# Designing a minibinder for a Paenibacillus transcriptional repressor

The target is a transcriptional repressor from Paenibacillus, or possibly one domain of it.

Target sequence: MTVNHQLAEQLKKLSDRGMRLTEQRKAMICLLLNSARPLSAVDIYQEMEKEFNGLSYGTVYQNIKLFKELLIIESFVLADEVRFRVINREKPMYYLICMDCERTIPVDVQPEELGLPMPTKSFQPVSYKLDVYGYCVDCNTLNH

Starting binder: GLERIKAAVEGFVAKAKEKGVRFTITSDEEGINIFNDRGRLVYSVSVDPDKPEDVADLFRMNSSGRMQLLAADLDADQLAKLLDALLQ

The predicted pose of the binder on its target:
């Protein structure tokens, strides 16, 4: 799936809910789709202000909150900082995260396929998240 | 709309200057950043484009380097009152 196709899919989530497709919203989703690593709110602000003179940090925060509510992005903690990434699949999947360069690689395998125990009738799961931390090939030769 | 929100922020900056506290601002059509005299972001005001009325959220930079929401859905009068209270 191309970045343009993924962008159109995420923008549809906004328009389906009656939200405006502002240029800043389009640019933020595009930035996150093109980033090889997860970005913090500060990272997002710093990259976007290169294109948007006078960009309000409050607007970046508001759009992060909106995108989380619409399941366009998800958050997690990396290096003691909240980071964000685009939800590229209709169902949860897991990610390989390099501890050195922070490159994030999506893996198209469900947790059930990994032999993880799943709840029965005594618990109804709503969602799950799996991140695997390690070192990519480029970082593994010197640091580990 | 945004003109009244911007006027409230400009009033805050002017009042702060009278008290010897210098702020500078940048803005676009969706919001305003407020910087201290060392050029650091200290407050941000954001107008929600999805809402039919001109209301804004007020954010403050906390000690951990993250923006904290102080109040949501402020009209210009409410924003001015809250900003005035922050000068006290």
């Amino acid at each position: 799936m191309t970045v343009n196709h993924q962008l159109a899919e995420q923008l549809k989530k906004l328009s389906d809910r009656g939200m405006r497709l502002t240029e800043q919203r389009k640019a933020m989703i595009c930035l996150l789709l093109n980033s090889a690593r997860p970005l913090s709110a500060v990272d997002i602000y710093q990259e976007m202000e290169k294109e948007f003179n006078g960009l309000s940090y409050g607007t970046v925060y508001q759009n992060i909150k909106l995108f989380k509510e619409l399941l366009i992005i998800e958050s997690f903690v990396l290096a003691d900082e909240v980071r964000f990434r685009v939800i590229n699949r209709e169902k949860p999947m897991y990610y390989l995260i390099c501890m050195d360069c922070e490159r994030t690689i999506p893996v198209d395998v469900q947790p059930e396929e990994l032999g993880l125990p799943m709840p029965t009738k005594s618990f109804q799961p709503v969602s799950y998240k799996l991140d695997v931390y390690g070192y990519c090939v480029d970082c593994n030769t010197l640091n580990h | 709309g945004l003109e009244r929100i911007k006027a409230a922020v400009e009033g805050f900056v002017a009042k702060a200057k009278e008290k010897g506290v210098r702020f500078t601002i940048t803005s676009d059509e969706e919001g305003i950043n407020i910087f201290n005299d060392r050029g650091r972001l200290v407050y941000s005001v954001s107008v929600d484009p999805d809402k039919p009325e001109d209301v804004a959220d007020l954010f403050r930079m906390n000690s951990s380097g993250r923006m904290q929401l102080l109040a949501a859905d402020l009209d210009a009068d409410q924003l001015a009152k809250l900003l005035d209270a922050l000068l006290q």

Every structure and outcome here reflects a computer prediction of the interface, with nothing measured in a lab.

## S to F at position 46, D to N at position 57

Problem: What happens when one binder strand gains a ring and its neighbour loses a charge?

Solution: The candidate is predicted to bind far worse, with no reliable placement. S46 had hydrogen bonded to target T59 and Q62, and D57 to Q62. Crowding or lost bonds could be responsible.

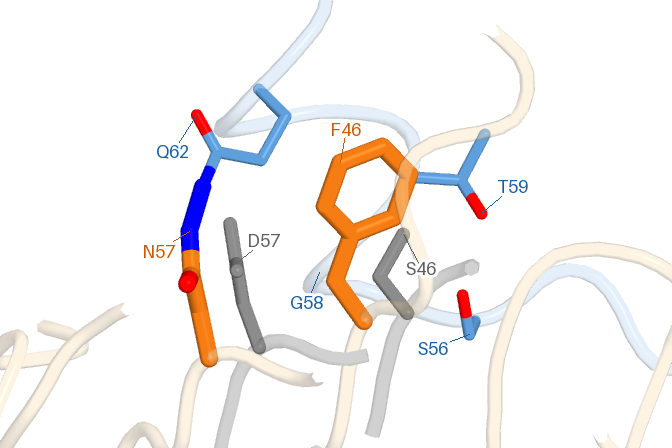
S to F at position 46 and D to N at position 57 near target T59 and Q62, with old side chains gray, new ones orange and target residues blue. Each close-up shows one of several predicted models, with close polar atoms joined by dashes; the text goes by what most predictions agree on, which may be fewer bonds.

## D to K at position 28, N to Y at position 33

Problem: How do a reversed charge and a larger side chain suit the first two strands?

Solution: They come out far behind in the prediction, leaving the pose uncertain. Binder D28 had bonded to target Q24, and N33 to target Y45 and the backbone of L55 and Y57. Tyrosine probably cannot reproduce that compact amide's bonds.

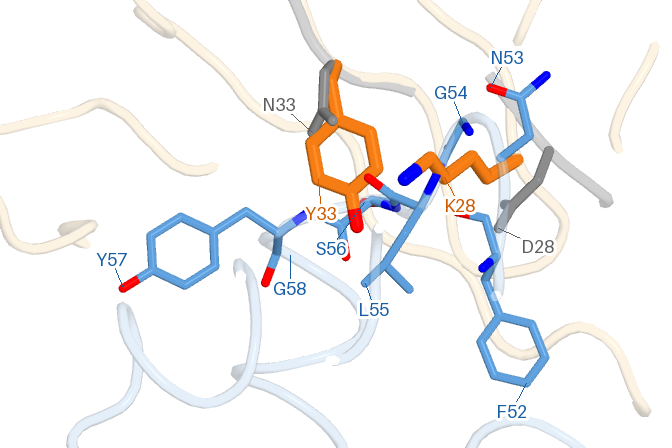
D to K at position 28 and N to Y at position 33, overlaid on the earlier pose near target G54 to Y57.

## G to T at position 31, D to L at position 57, R to L at position 66

Problem: What if threonine enters the second strand while leucines replace two charged residues?

Solution: The mutations are expected to hurt badly, and no convincing complex forms. Binder G31 and R66 had only grazed the target. Leucine cannot supply D57's hydrogen bond to target Q62, though any of the three may matter.

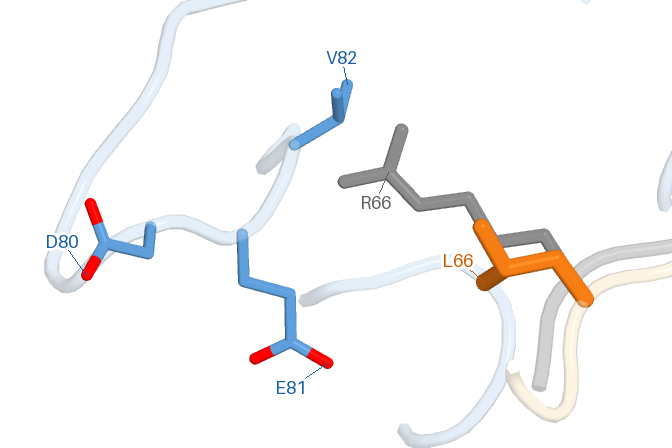
R to L at position 66, overlaid on the earlier pose near target D80, E81 and V82.

## E to Y at position 30, R to Y at position 66

Problem: How do tyrosines fare in a binder loop and the fifth strand?

Solution: The candidate is predicted to bind better and becomes the best design so far. Where E30 rested against target T59, Y30 also reaches Q62, and binder Y66 settles against target E81. The rings plausibly add packing surface. The pose also shifts: binder D28 leaves target Q24 and G54 to bond with S56, and binder L41 loses target Y57.

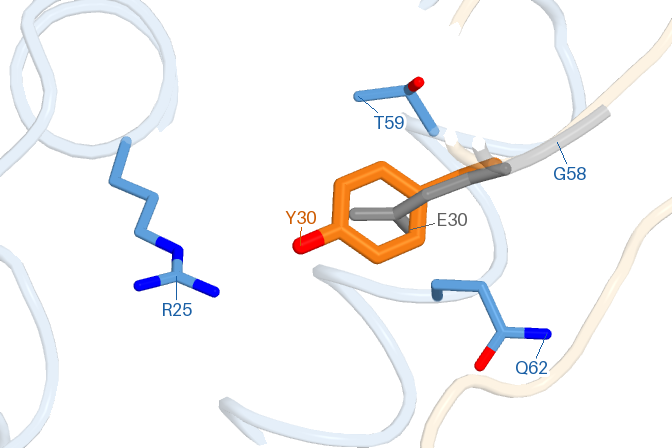
E to Y at position 30 near target T59 and Q62, with the old binder overlaid on the new pose.

## D to L at position 28, G to M at position 65

Problem: What do hydrophobic side chains do in the first and fifth strands?

Solution: They are predicted to impair binding greatly, with no dependable pose. Binder G65 had only brushed target V42. Leucine cannot replace D28's hydrogen bonds to target S56 and T59, a likely cost.

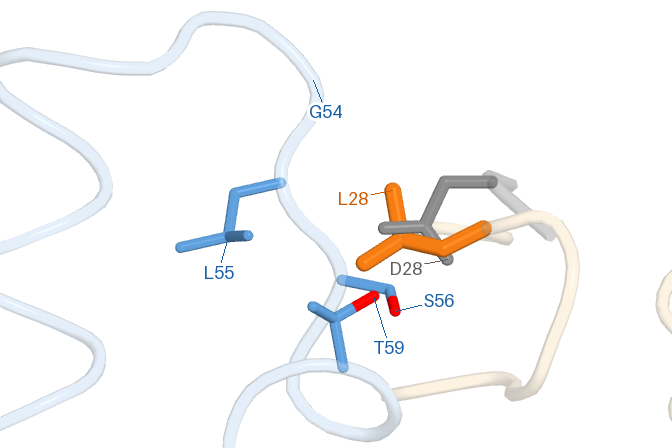
D to L at position 28, overlaid on the earlier pose near target S56 and T59.

## I to F at position 32, N to G at position 33, S to A at position 44

Problem: What if one strand residue grows while two shrink?

Solution: The candidate is inferior by the score. Binder residue 32 still skims target S56, and residue 44 still meets target Y57. The clearest loss is N33's hydrogen bonding to target Y45, L55 and Y57, as glycine makes no lasting contact.

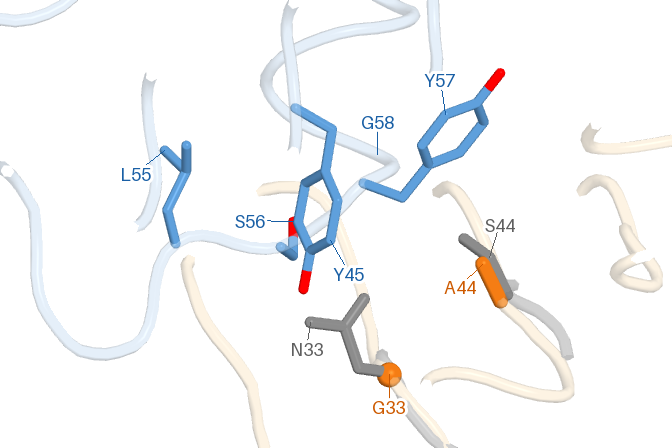
N to G at position 33 and S to A at position 44, near target Y45, L55 and Y57.

## A to E at position 14, M to L at position 67

Problem: How does a charge in the first helix combine with leucine in the fifth strand?

Solution: The pair is predicted to bind far worse. Binder position 14 stays off the interface, and L67 touches target V42 and Y57 as methionine did. A salt bridge from binder D48 to target K65 disappears, but the contacts hardly explain so large a drop.

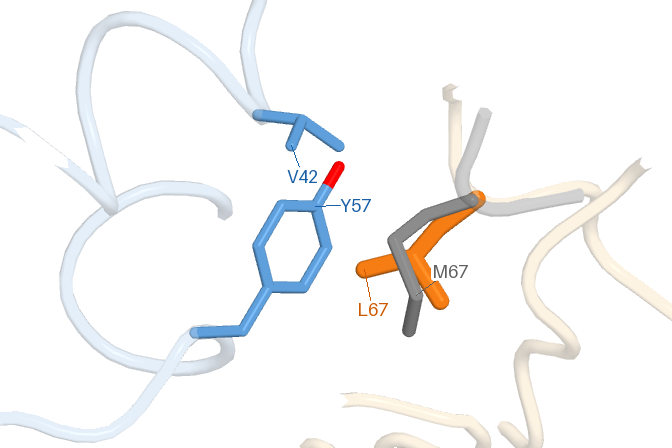
M to L at position 67, beside target V42 and Y57.

## G to A at position 31, V to T at position 47

Problem: What comes of adding a methyl to the second strand and a hydroxyl to a loop?

Solution: The candidate falls far behind in the prediction and cannot be placed reliably. Binder G31 had lain close to target S56, perhaps with little room to grow. V47 had bonded to target Q62 through its backbone, which threonine shares, so the cause is unclear.

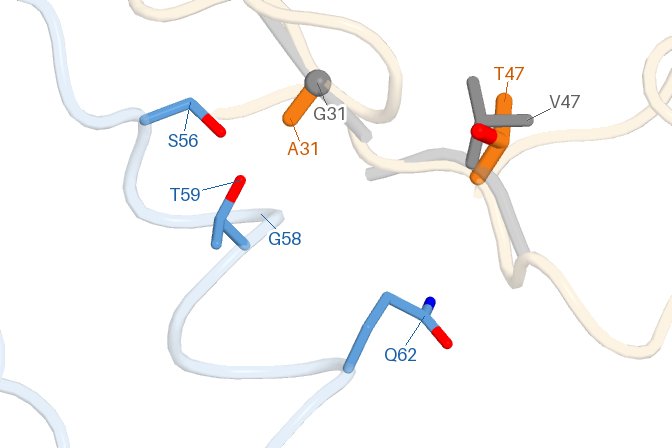
G to A at position 31 and V to T at position 47, overlaid on the earlier pose near target S56 and Q62.

## F to M at position 59, Y to N at position 66

Problem: What happens when the fourth and fifth strands each give up a ring?

Solution: The mutations are predicted to improve binding, and both carry forward. Binder M59 keeps target Y57 and Y61, while N66 keeps target E81. Flexible methionine may let the surfaces settle differently: binder Y30 gains a hydrogen bond to target R25, L41 regains target Y57, and S46 meets target Y61. Binder D48 loses its salt bridge to target K65, so that bridge appears dispensable.

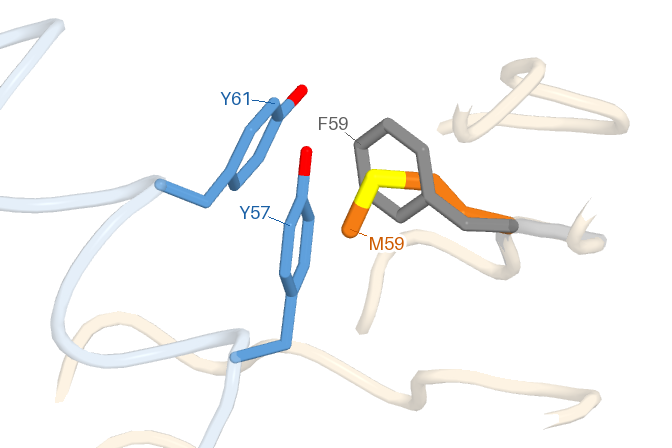
F to M at position 59, beside target Y57 and Y61.

## S to A at position 44, S to A at position 46, N to R at position 66

Problem: What if the third strand sheds two hydroxyls and arginine returns to the fifth?

Solution: The candidate comes out ahead in the prediction and is now the best design so far. The alanines retain packing against target Y57 and Y61, although S46's bond to target Q62 goes. Binder R66 still contacts target E81 and adds hydrogen bonds to the backbone of A79 and D80, while binder D57 gains a salt bridge to target K65. Long, positive arginine plausibly suits that acidic stretch, but its contribution is not isolated.

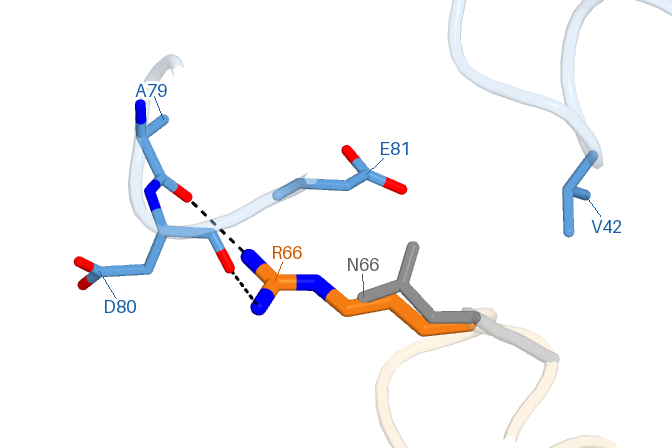
N to R at position 66, beside target A79, D80 and E81.

## Y to H at position 30, N to G at position 33, A to G at position 46

Problem: How does the binder respond when three contact residues get smaller?

Solution: It is predicted to bind far worse, and its placement becomes doubtful. Y30 had covered target G58, T59 and Q62, and A46 had touched target Y61. The glycines remove N33's bonding amide and A46's methyl, and may also loosen their strands.

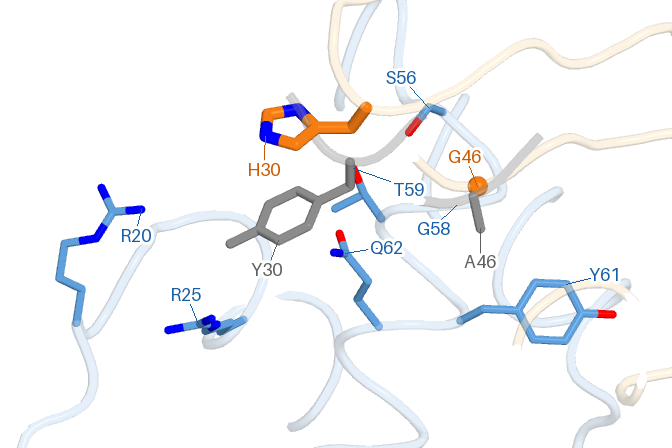
Y to H at position 30 and A to G at position 46, near target T59, Y61 and Q62.

## Y to F at position 30, L to F at position 41, A to L at position 44

Problem: What do two loop phenylalanines and a third-strand leucine bring?

Solution: They are expected to hurt greatly, and no trustworthy pose emerges. Binder L41 and A44 had both leaned on target Y57, so larger replacements may crowd it. Losing binder Y30's hydroxyl could also contribute.

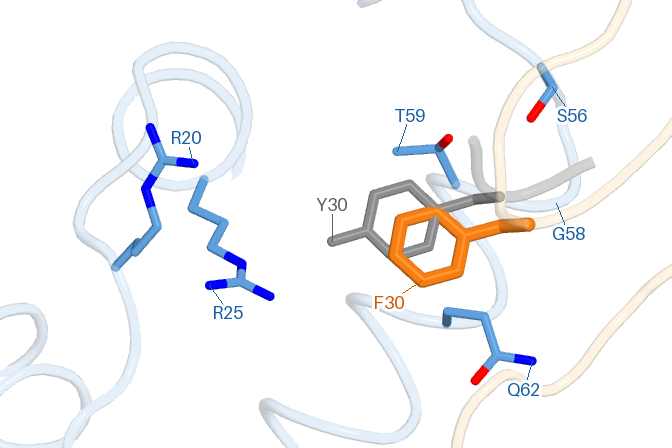
Y to F at position 30, near target R25, T59 and Q62.

## V to W at position 47, R to E at position 66

Problem: What follows from a bulky loop residue and a reversed charge on the fifth strand?

Solution: Predicted binding is about the same, so the best design so far stays. Binder W47 keeps its backbone bond to target Q62. E66 loses arginine's hydrogen bonds and puts a negative charge beside target E81. Either that costs little or tryptophan compensates.

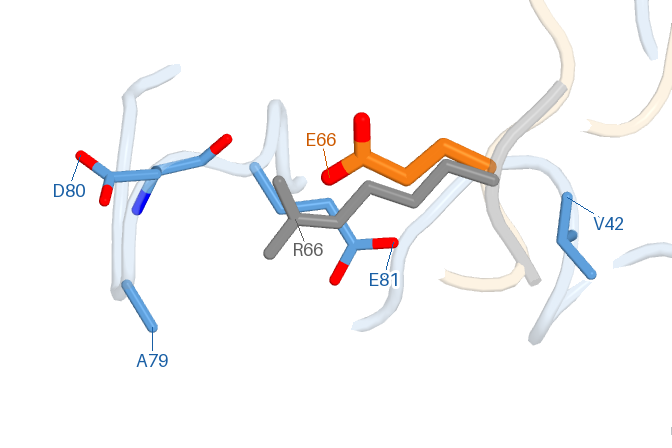
R to E at position 66, beside target A79, D80 and E81.

## N to Y at position 33, D to E at position 48, R to I at position 66

Problem: How do two more hydrophobic strand residues fare alongside a longer acid in a loop?

Solution: The candidate is far inferior by the score, with no settled pose. Binder D48 had only brushed target Q62, and the previous candidate tolerated losing R66's bonds. That points tentatively to N33's network with target Y45, L55 and Y57.

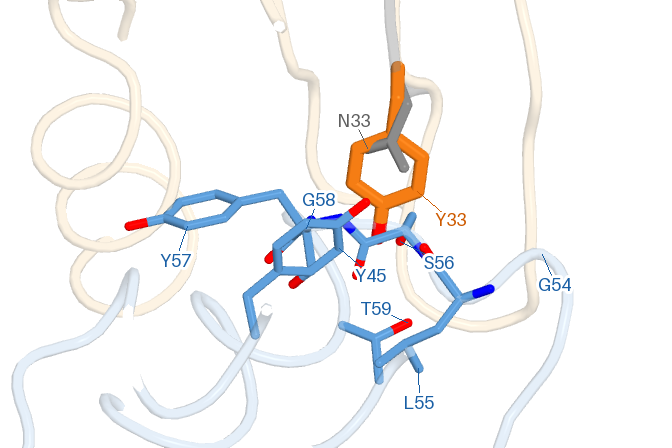
N to Y at position 33, overlaid on the earlier pose near target Y45, L55 and Y57.

## E to D at position 29, G to A at position 31, M to L at position 59

Problem: What do three conservative mutations across a loop and two strands add up to?

Solution: They are predicted to impair binding severely. Binder residue 29 loses its faint contact with target R20, A31 presses on target G58, and L59 keeps target Y61 but loses Y57. The added methyl may displace its neighbours, since binder D28 and Y30 lose some packing and N33 loses its bond to target Y45.

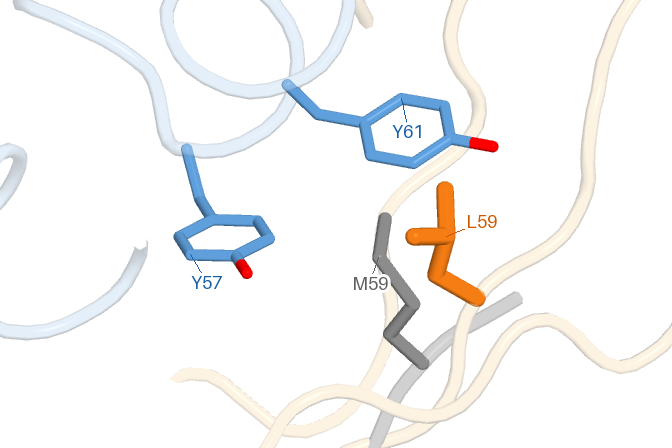
M to L at position 59, near target Y57 and Y61.

## Y to L at position 30, V to Q at position 47, M to T at position 59

Problem: What if two packing residues shorten while a loop residue turns polar?

Solution: The candidate lands far behind in the prediction. Binder L30 scarcely reaches target T59, Q47 loses the backbone bond to target Q62, and the new threonine makes no stable contact. Binder A46 and D57 also release target Y61, suggesting that this whole patch loosens.

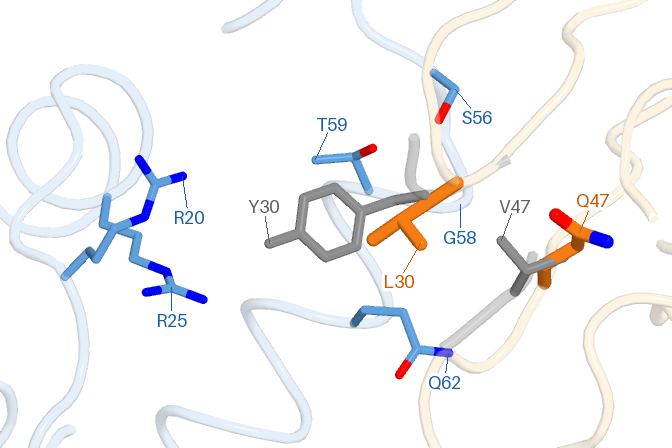
Y to L at position 30 and V to Q at position 47, near target G58, T59 and Q62.

## D to Q at position 28, V to L at position 47

Problem: How do slightly longer side chains suit the first strand and a loop?

Solution: The candidate is predicted to bind worse. Binder L47 keeps its backbone bond to target Q62. Q28 bonds to the backbone of target G54 and S56 but lacks aspartate's bonds to the S56 and T59 hydroxyls, which may need a shorter, charged partner. Binder Y30 loses target T59 and Q62, while binder P49 gains Q62 and D48 replaces D57 in the bridge to target K65.

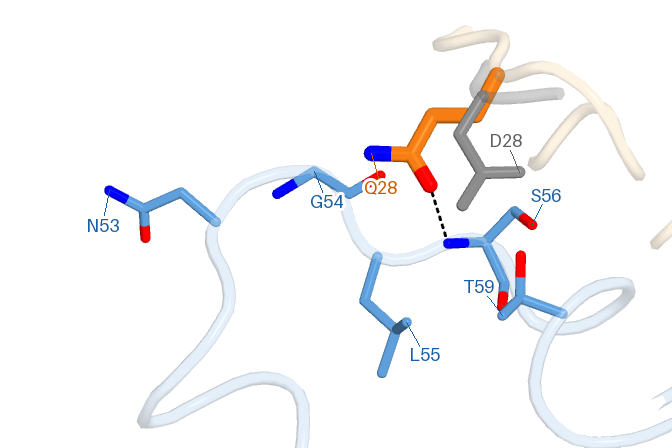
D to Q at position 28, near target G54, S56 and T59.

## What this target wants from a binder

The best design overall is the tenth candidate, which has a confidently modelled interface and is predicted to bind far better than the start. It carries E to Y at position 30, S to A at positions 44 and 46, and F to M at position 59. Position 66 is back to arginine.

Final binder: GLERIKAAVEGFVAKAKEKGVRFTITSDEYGINIFNDRGRLVYAVAVDPDKPEDVADLMRMNSSGRMQLLAADLDADQLAKLLDALLQ

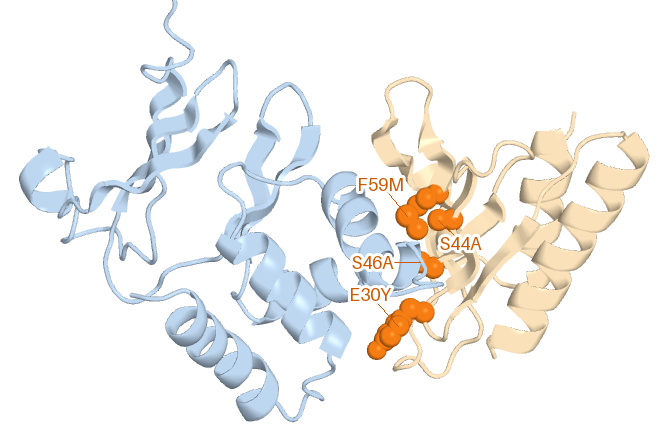
The final complex, with the target pale blue, the binder pale orange and side chains that differ from the start as orange spheres.

The predictions favor short polar side chains facing target L55 to T59. Binder D28 bonds to target S56 and T59, and binder N33 to target Y45 and the backbone of L55 and Y57. Every candidate replacing either falls behind. Between them, tyrosine at binder position 30 covers target G58, T59 and Q62.

Around target Y57 and Y61, the preference is for closely fitted hydrophobic groups: binder L41, small A44 and A46, and flexible M59 and M67. Binder D57 adds a hydrogen bond to target Y61 and a salt bridge to K65, while binder M61 rests on target V42. Positions 47 and 66 look more adaptable. The first bonds through its backbone, and the second works with arginine beside target A79 to E81 without strictly needing it.

Because the mutations come in groups, individual preferences remain inferences. With that limit, the predictions favor keeping binder G31 and avoiding bulk at 44 and 46, shorter branched replacements for M59 and M67, and any loss of the polar groups at 28 and 33.